The starting design was a 77-residue minibinder that lay against its target, a GIY-YIG domain-containing protein from Fusobacterium, by way of its first strand and second helix. All structures and effects on binding described here were inferred by computation, and none was observed experimentally.

Target sequence: MKYYVYFLRCEDDSIYIGISRNVEKRFQEHLEKKGAKYTKSHPVTKILFSMACESKSEALKLEYFFKSWTKKQKEKFLQKASEEWGRSLYQRKKWEAKEERKKYKKRIDRFSIL

Starting design: DENELKEVVGFEFTNNDDGTLTVEVKFEDGTAVERTFDINDESEREEVIEELKEVLSEEQIEFVIFVIEMLKQVRNQ

Predicted starting complex, target first:
């Protein structure tokens, strides 16, 4: 069973780091203010990055390592990761707009992203 | 598009208990490429990167390398 270490952006521009078996479900819990004490008072806006570990033990080690970073160090790492992750989504949408002469694929793509 | 490179819809990185990294790239057609290697073995790393270049753009390769470099720092701390 994989555990994920993940980074969230909060509305006040802060960064929350956590562990979950299901990052998307956990993110929804944070959005509904059912997540952690911190994110109840610091509303989350988006997932910045996540990666898997084969065990909870390794996920905790990785989480501890990331939490030891200053905010500047976290931002430097996440800027690159977030830019490439965002570029990948943009390239998919751009490719579908170019290839797709049929309006149907645009509507299907919106449902696929759900 | 129809050419040599499929559109990437996701990257998945798994930090394994034995010190290897698994990189999985998912494509829009539902196919995937997966490679597992020791991040501290330069020749394994270079081989995997060269294999990934066949299916990833330069920008996507830089993203993979960036994650590899971060994990090397984590492991060496």

The binder's first strand formed backbone hydrogen bonds with the target's Ala52 and Glu54. Its second helix rested on a largely hydrophobic surface that included the target's Met51, Leu62, Phe65, Phe66 and Phe77.

The first candidate, carrying Phe63Thr in the second helix, was predicted to bind far less well than the starting design. The phenylalanine had packed against the target's Ala81 and Glu84, whereas the variant could not be placed with confidence. Small, polar threonine probably could not replace the ring's broad nonpolar surface.

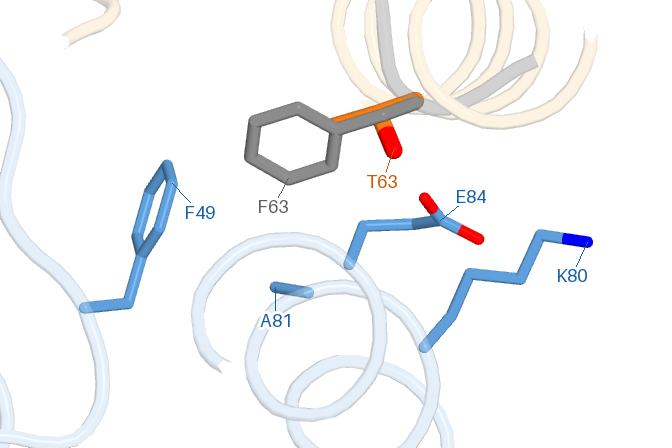
Phe63Thr laid onto the earlier pose, with the old side chain in gray, the new one in orange and the target's Phe49, Lys80, Ala81 and Glu84 in blue. The close-ups each come from a single predicted structure, whose polar contacts are dashed; the text counts only contacts that most of the models share.

It seemed that Glu7Lys, in a binder loop, lowered the predicted affinity. The glutamate had rested against the target's Gln91, and no reliable pose emerged with lysine. A positive charge may have been unwelcome on a target helix that also carried Arg92 and Lys93.

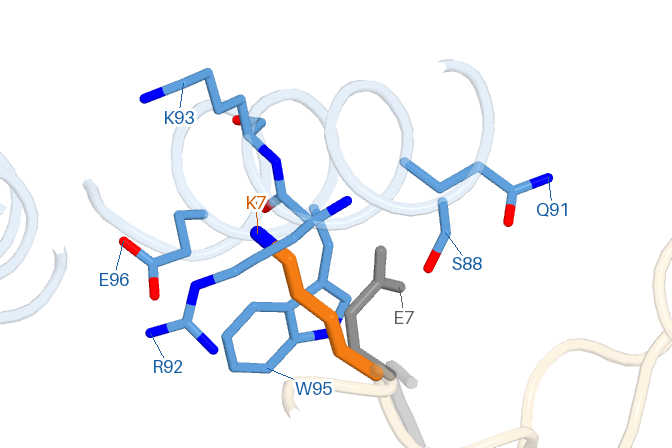
Glu7Lys laid onto the earlier pose, near the target's Gln91, Arg92, Lys93 and Trp95.

Glu28Leu, in another loop, was expected to leave binding about as it was, and was not kept. Both residues packed on the target's Trp95, and leucine added a hydrogen bond to it involving the backbone. Elsewhere, the binder's Phe13 gained the target's Phe49, while the binder's Thr14 stopped packing on the target's Lys2. Either side chain apparently offered the tryptophan enough surface.

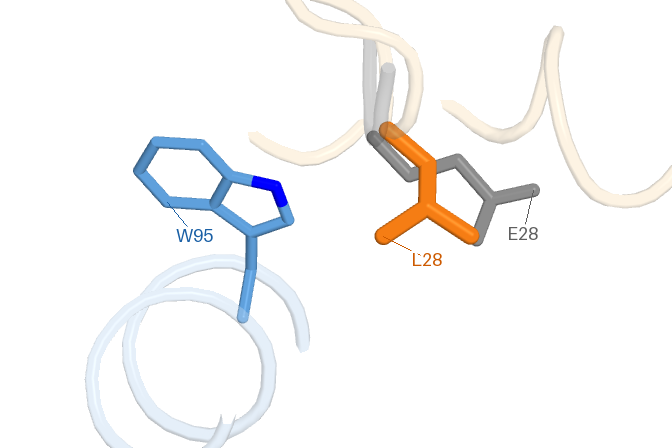
Glu28Leu beside the target's Trp95, with the old binder laid onto the new pose.

With Val9Ala in the first strand, the binder was predicted to underperform the best design so far, still the starting one. Valine had packed on the target's Arg92, and the alanine variant's placement was uncertain. Trimming the side chain may have cost both that packing and valine's preference for strands.

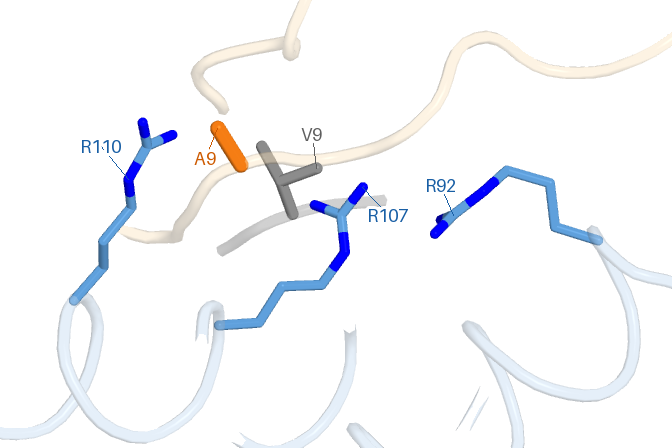
Val9Ala with the target's Arg92, Arg107 and Arg110.

Val74Lys, late in the second helix, appeared to leave the computed affinity where it was, so valine stayed. Lysine preserved valine's packing on the target's Leu62 and Phe65, added packing on its Lys61 and formed a salt bridge with its Glu58. The extra contacts brought no evident gain, perhaps because an exposed ion pair scarcely repays the cost of ordering a flexible side chain.

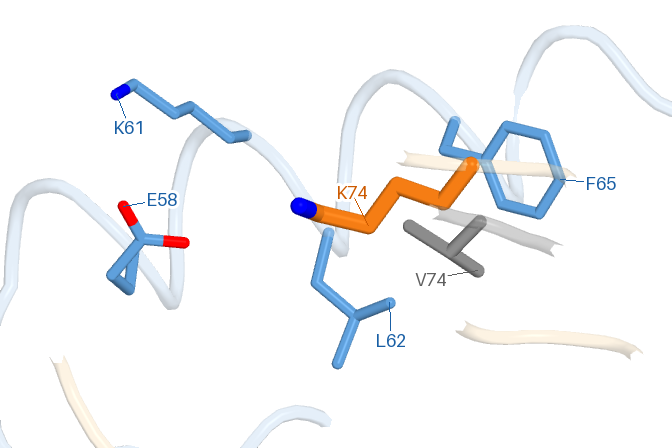
Val74Lys with the target's Glu58, Lys61, Leu62 and Phe65.

Phe63His was expected to weaken binding greatly. Phenylalanine's packing on the target's Ala81 and Glu84 gave way to an unresolved pose. Histidine retains a ring but is smaller and more polar, so together with the threonine result this suggested a need for hydrophobic bulk.

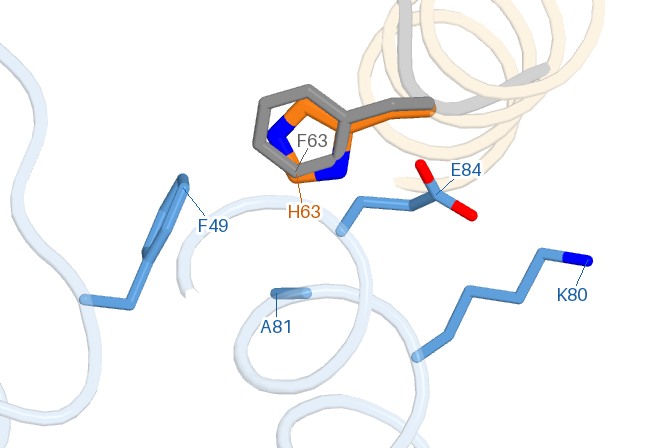
Phe63His laid onto the earlier pose, among the target's Phe49, Lys80, Ala81 and Glu84.

The candidate bearing Asp17Trp, in the loop after the first strand, fell far below the best design so far in predicted binding. Aspartate had hydrogen-bonded to the target's Ser55 and, through a backbone link, to its Glu54, despite lying near the like charges of Glu54 and Glu58. The variant had no dependable pose. Any relief from repulsion was probably outweighed by losing a compact residue suited to turns and hydrogen bonding.

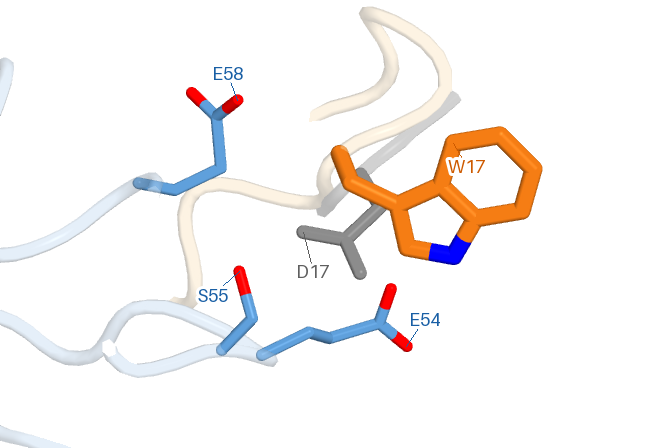
Asp17Trp laid onto the earlier pose, beside the target's Glu54, Ser55 and Glu58.

Glu12Ile, in the first strand, seemed to leave the modelled affinity much lower. Glutamate had only grazed the target's Tyr4, yet the isoleucine variant could not be positioned reliably. So light a contact did not explain the loss, although the negative charge may have mattered against this basic target.

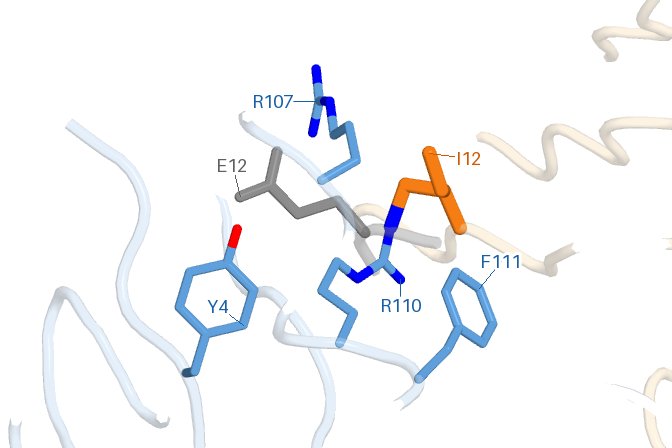
Glu12Ile with the target's Tyr4, Arg107, Arg110 and Phe111.

Asn16Trp, at the end of the same strand, was expected to weaken binding severely. Asparagine had packed on the target's Glu54, and with tryptophan the arrangement of the complex became doubtful. A bulky ring may have disturbed the neighbouring backbone hydrogen bonds.

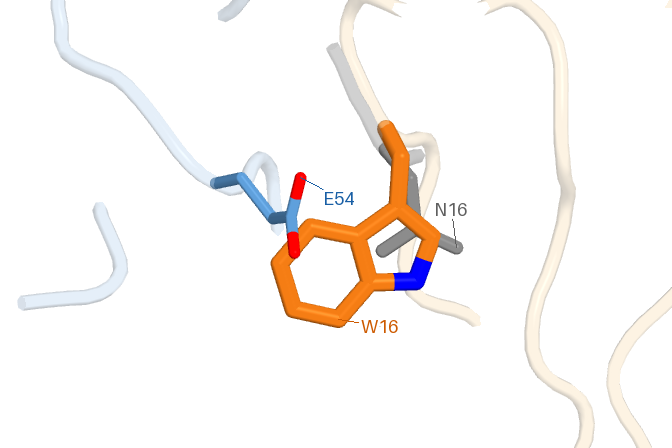
Asn16Trp laid onto the earlier pose, next to the target's Glu54.

Carrying Gln73His in the second helix, the binder was predicted to do worse than the best design so far. Glutamine had merely brushed the target's Phe65, and the histidine variant lacked a trustworthy pose. The contacts offered little explanation, though histidine is generally less favorable in a helix.

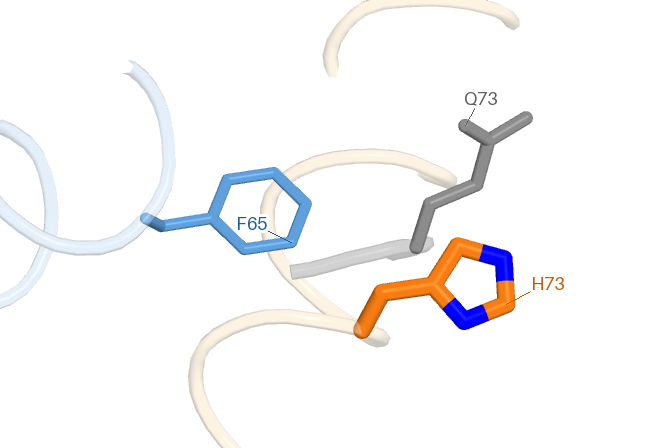
Gln73His beside the target's Phe65.

It appeared that Glu59Trp, early in that helix, sharply reduced the predicted affinity. Glutamate had formed a salt bridge with the target's Arg87, and no convincing placement was found for the variant. Tryptophan could not supply the ion pair, and its bulk probably suited this charged patch poorly.

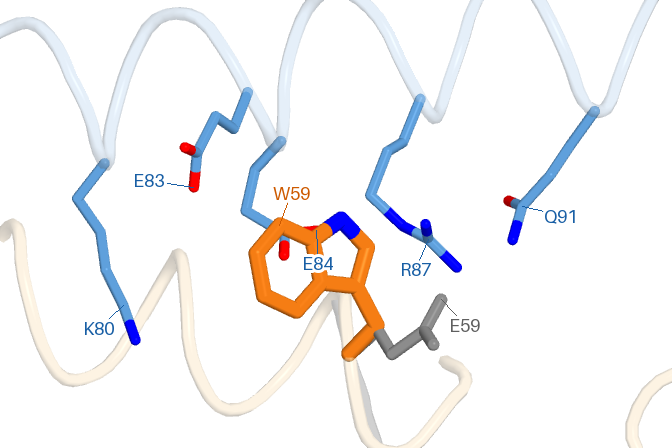
Glu59Trp laid onto the earlier pose, near the target's Lys80, Glu83, Glu84, Arg87 and Gln91.

Val74Ala was expected to improve binding greatly, and this candidate became the best design so far. Alanine kept the contact with the target's Phe65 but gave up the one with Leu62. In the first strand, the binder's Phe11 gained a backbone hydrogen bond to the target's Trp85 and packing on its Ser88, while the binder's Phe13 reached the target's Phe49. A small residue that favors helices may have let the whole binder settle more closely, as neither valine nor lysine had allowed.

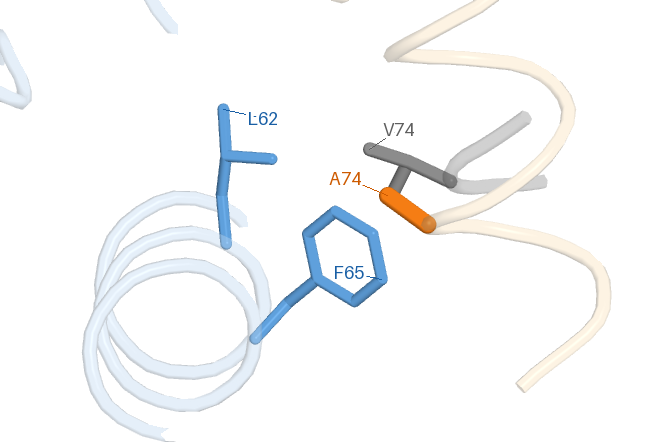
Val74Ala with the target's Leu62 and Phe65.

Adding Val67Ala, in the middle of the second helix, gave a candidate predicted to bind far less well than the new best design. Valine had lain just within reach of the target's Phe49, Met51 and Phe77, and the variant's pose was uncertain. Light as those contacts were, valine may have filled a hydrophobic space that alanine left empty.

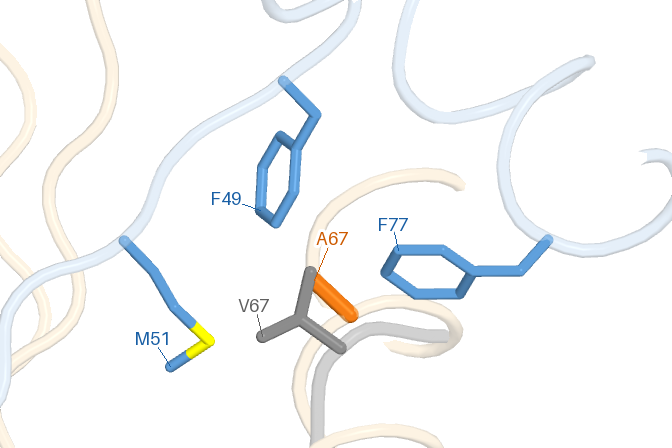
Val67Ala laid onto the earlier pose, facing the target's Phe49, Met51 and Phe77.

Phe66Leu, also in the binder's second helix, seemed to raise the predicted affinity, and it was carried forward with Val74Ala. Leucine kept the packing on the target's Phe77 and Lys80 but no longer met Lys76. The binder's Glu59 gained a salt bridge and a backbone hydrogen bond with the target's Lys80, while drawing near the like charge of its Glu84. The hydrogen bond from the binder's Phe11 to the target's Trp85 was lost, as was a salt bridge from the binder's Glu28 to the target's Lys98. The smaller hydrophobic residue may have seated the helix better, although this mixed exchange pointed to no single cause.

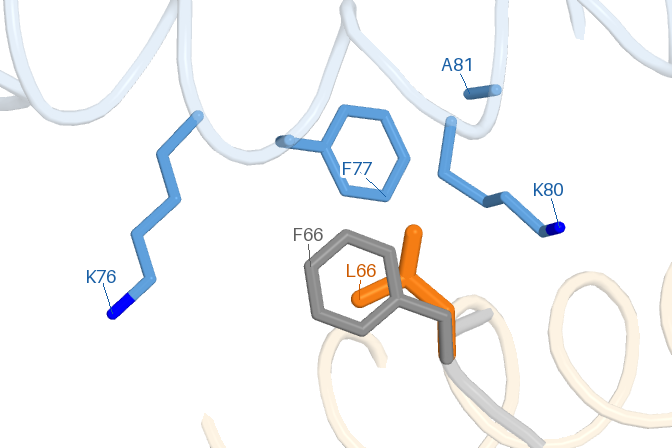
Phe66Leu with the target's Lys76, Phe77, Lys80 and Ala81.

Ala74Arg was expected to weaken binding greatly. Alanine had packed on the target's Phe65, whereas the arginine variant found no secure pose. Lysine had matched valine here, but the comparison was now with alanine, so both results fitted the inference that larger side chains forfeited the benefit of a small one.

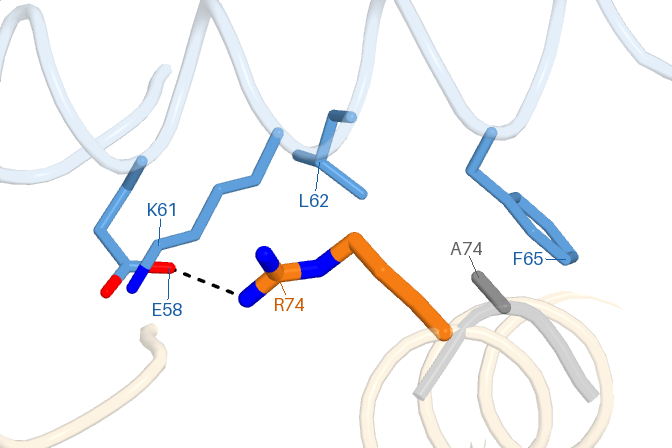
Ala74Arg with the target's Glu58, Lys61, Leu62 and Phe65.

The candidate with Glu58Pro, near the start of the binder's second helix, roughly matched the best design so far in predicted binding and was not adopted. Neither residue made lasting contact with the target. The binder's neighbouring Glu59 lost both its salt bridge to the target's Lys80 and its closeness to Glu84, changes that may have offset each other. Proline is also often tolerated in a helix's first turn.

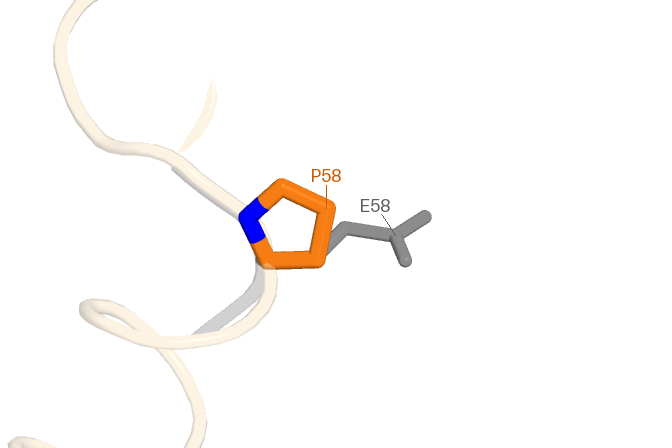
Glu58Pro, with no target residue close enough to be drawn.

Glu47Ala, in the first helix, appeared to leave the computed affinity about where it was, and it too was set aside. Neither side chain engaged the target steadily, and both suit a helix, which probably accounted for the lack of effect.

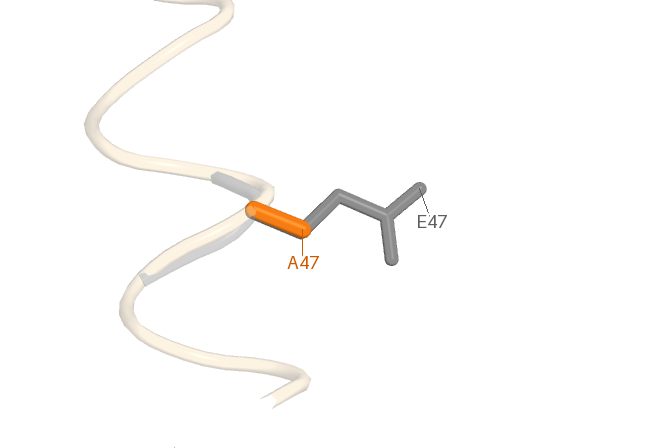
Glu47Ala, with no target residue near enough to be drawn.

The best design overall combined Val74Ala and Phe66Leu. It was predicted to bind far better than the starting design, and its interface was modelled with confidence.

Final design: DENELKEVVGFEFTNNDDGTLTVEVKFEDGTAVERTFDINDESEREEVIEELKEVLSEEQIEFVILVIEMLKQARNQ

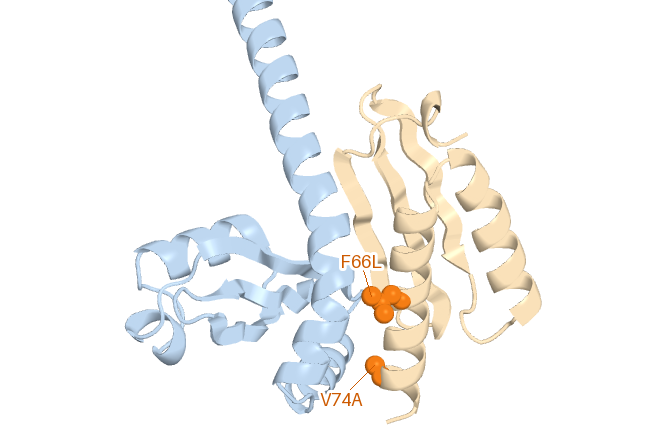
The final complex, with the target in pale blue, the binder in pale orange and the side chains that differ from the start as orange spheres.

For this target, the predictions favored a binder strand whose Phe13 and Asn15 paired with the target's backbone at Ala52 and Glu54, followed by compact polar residues at binder positions 16 and 17. They also favored keeping the binder's Val9, which in the final model packed on the target's Gln91, Arg92 and Trp95, and its Glu12, which formed a salt bridge with the target's Lys2 and a hydrogen bond with Tyr4.

Along the binder's second helix, the predictions favored hydrophobic residues matched in size to their sites. Position 63 called for phenylalanine, against the target's Phe49, Ala81 and Trp85. Leucine suited position 66, against the target's Phe77 and Lys80, valine suited 67, against its Met51, and alanine suited 74, against its Phe65. The binder's Met70, never varied, spanned much of the same aromatic surface. Glutamate was preferred at binder positions 7 and 59, and glutamine at 73, while 28, 47 and 58 tolerated the swaps tried. The predictions argued against tryptophan at binder positions 16, 17 and 59, a positive charge at 7, isoleucine at 12, smaller side chains at 9, 63 and 67, and anything larger than alanine among the residues tried at 74.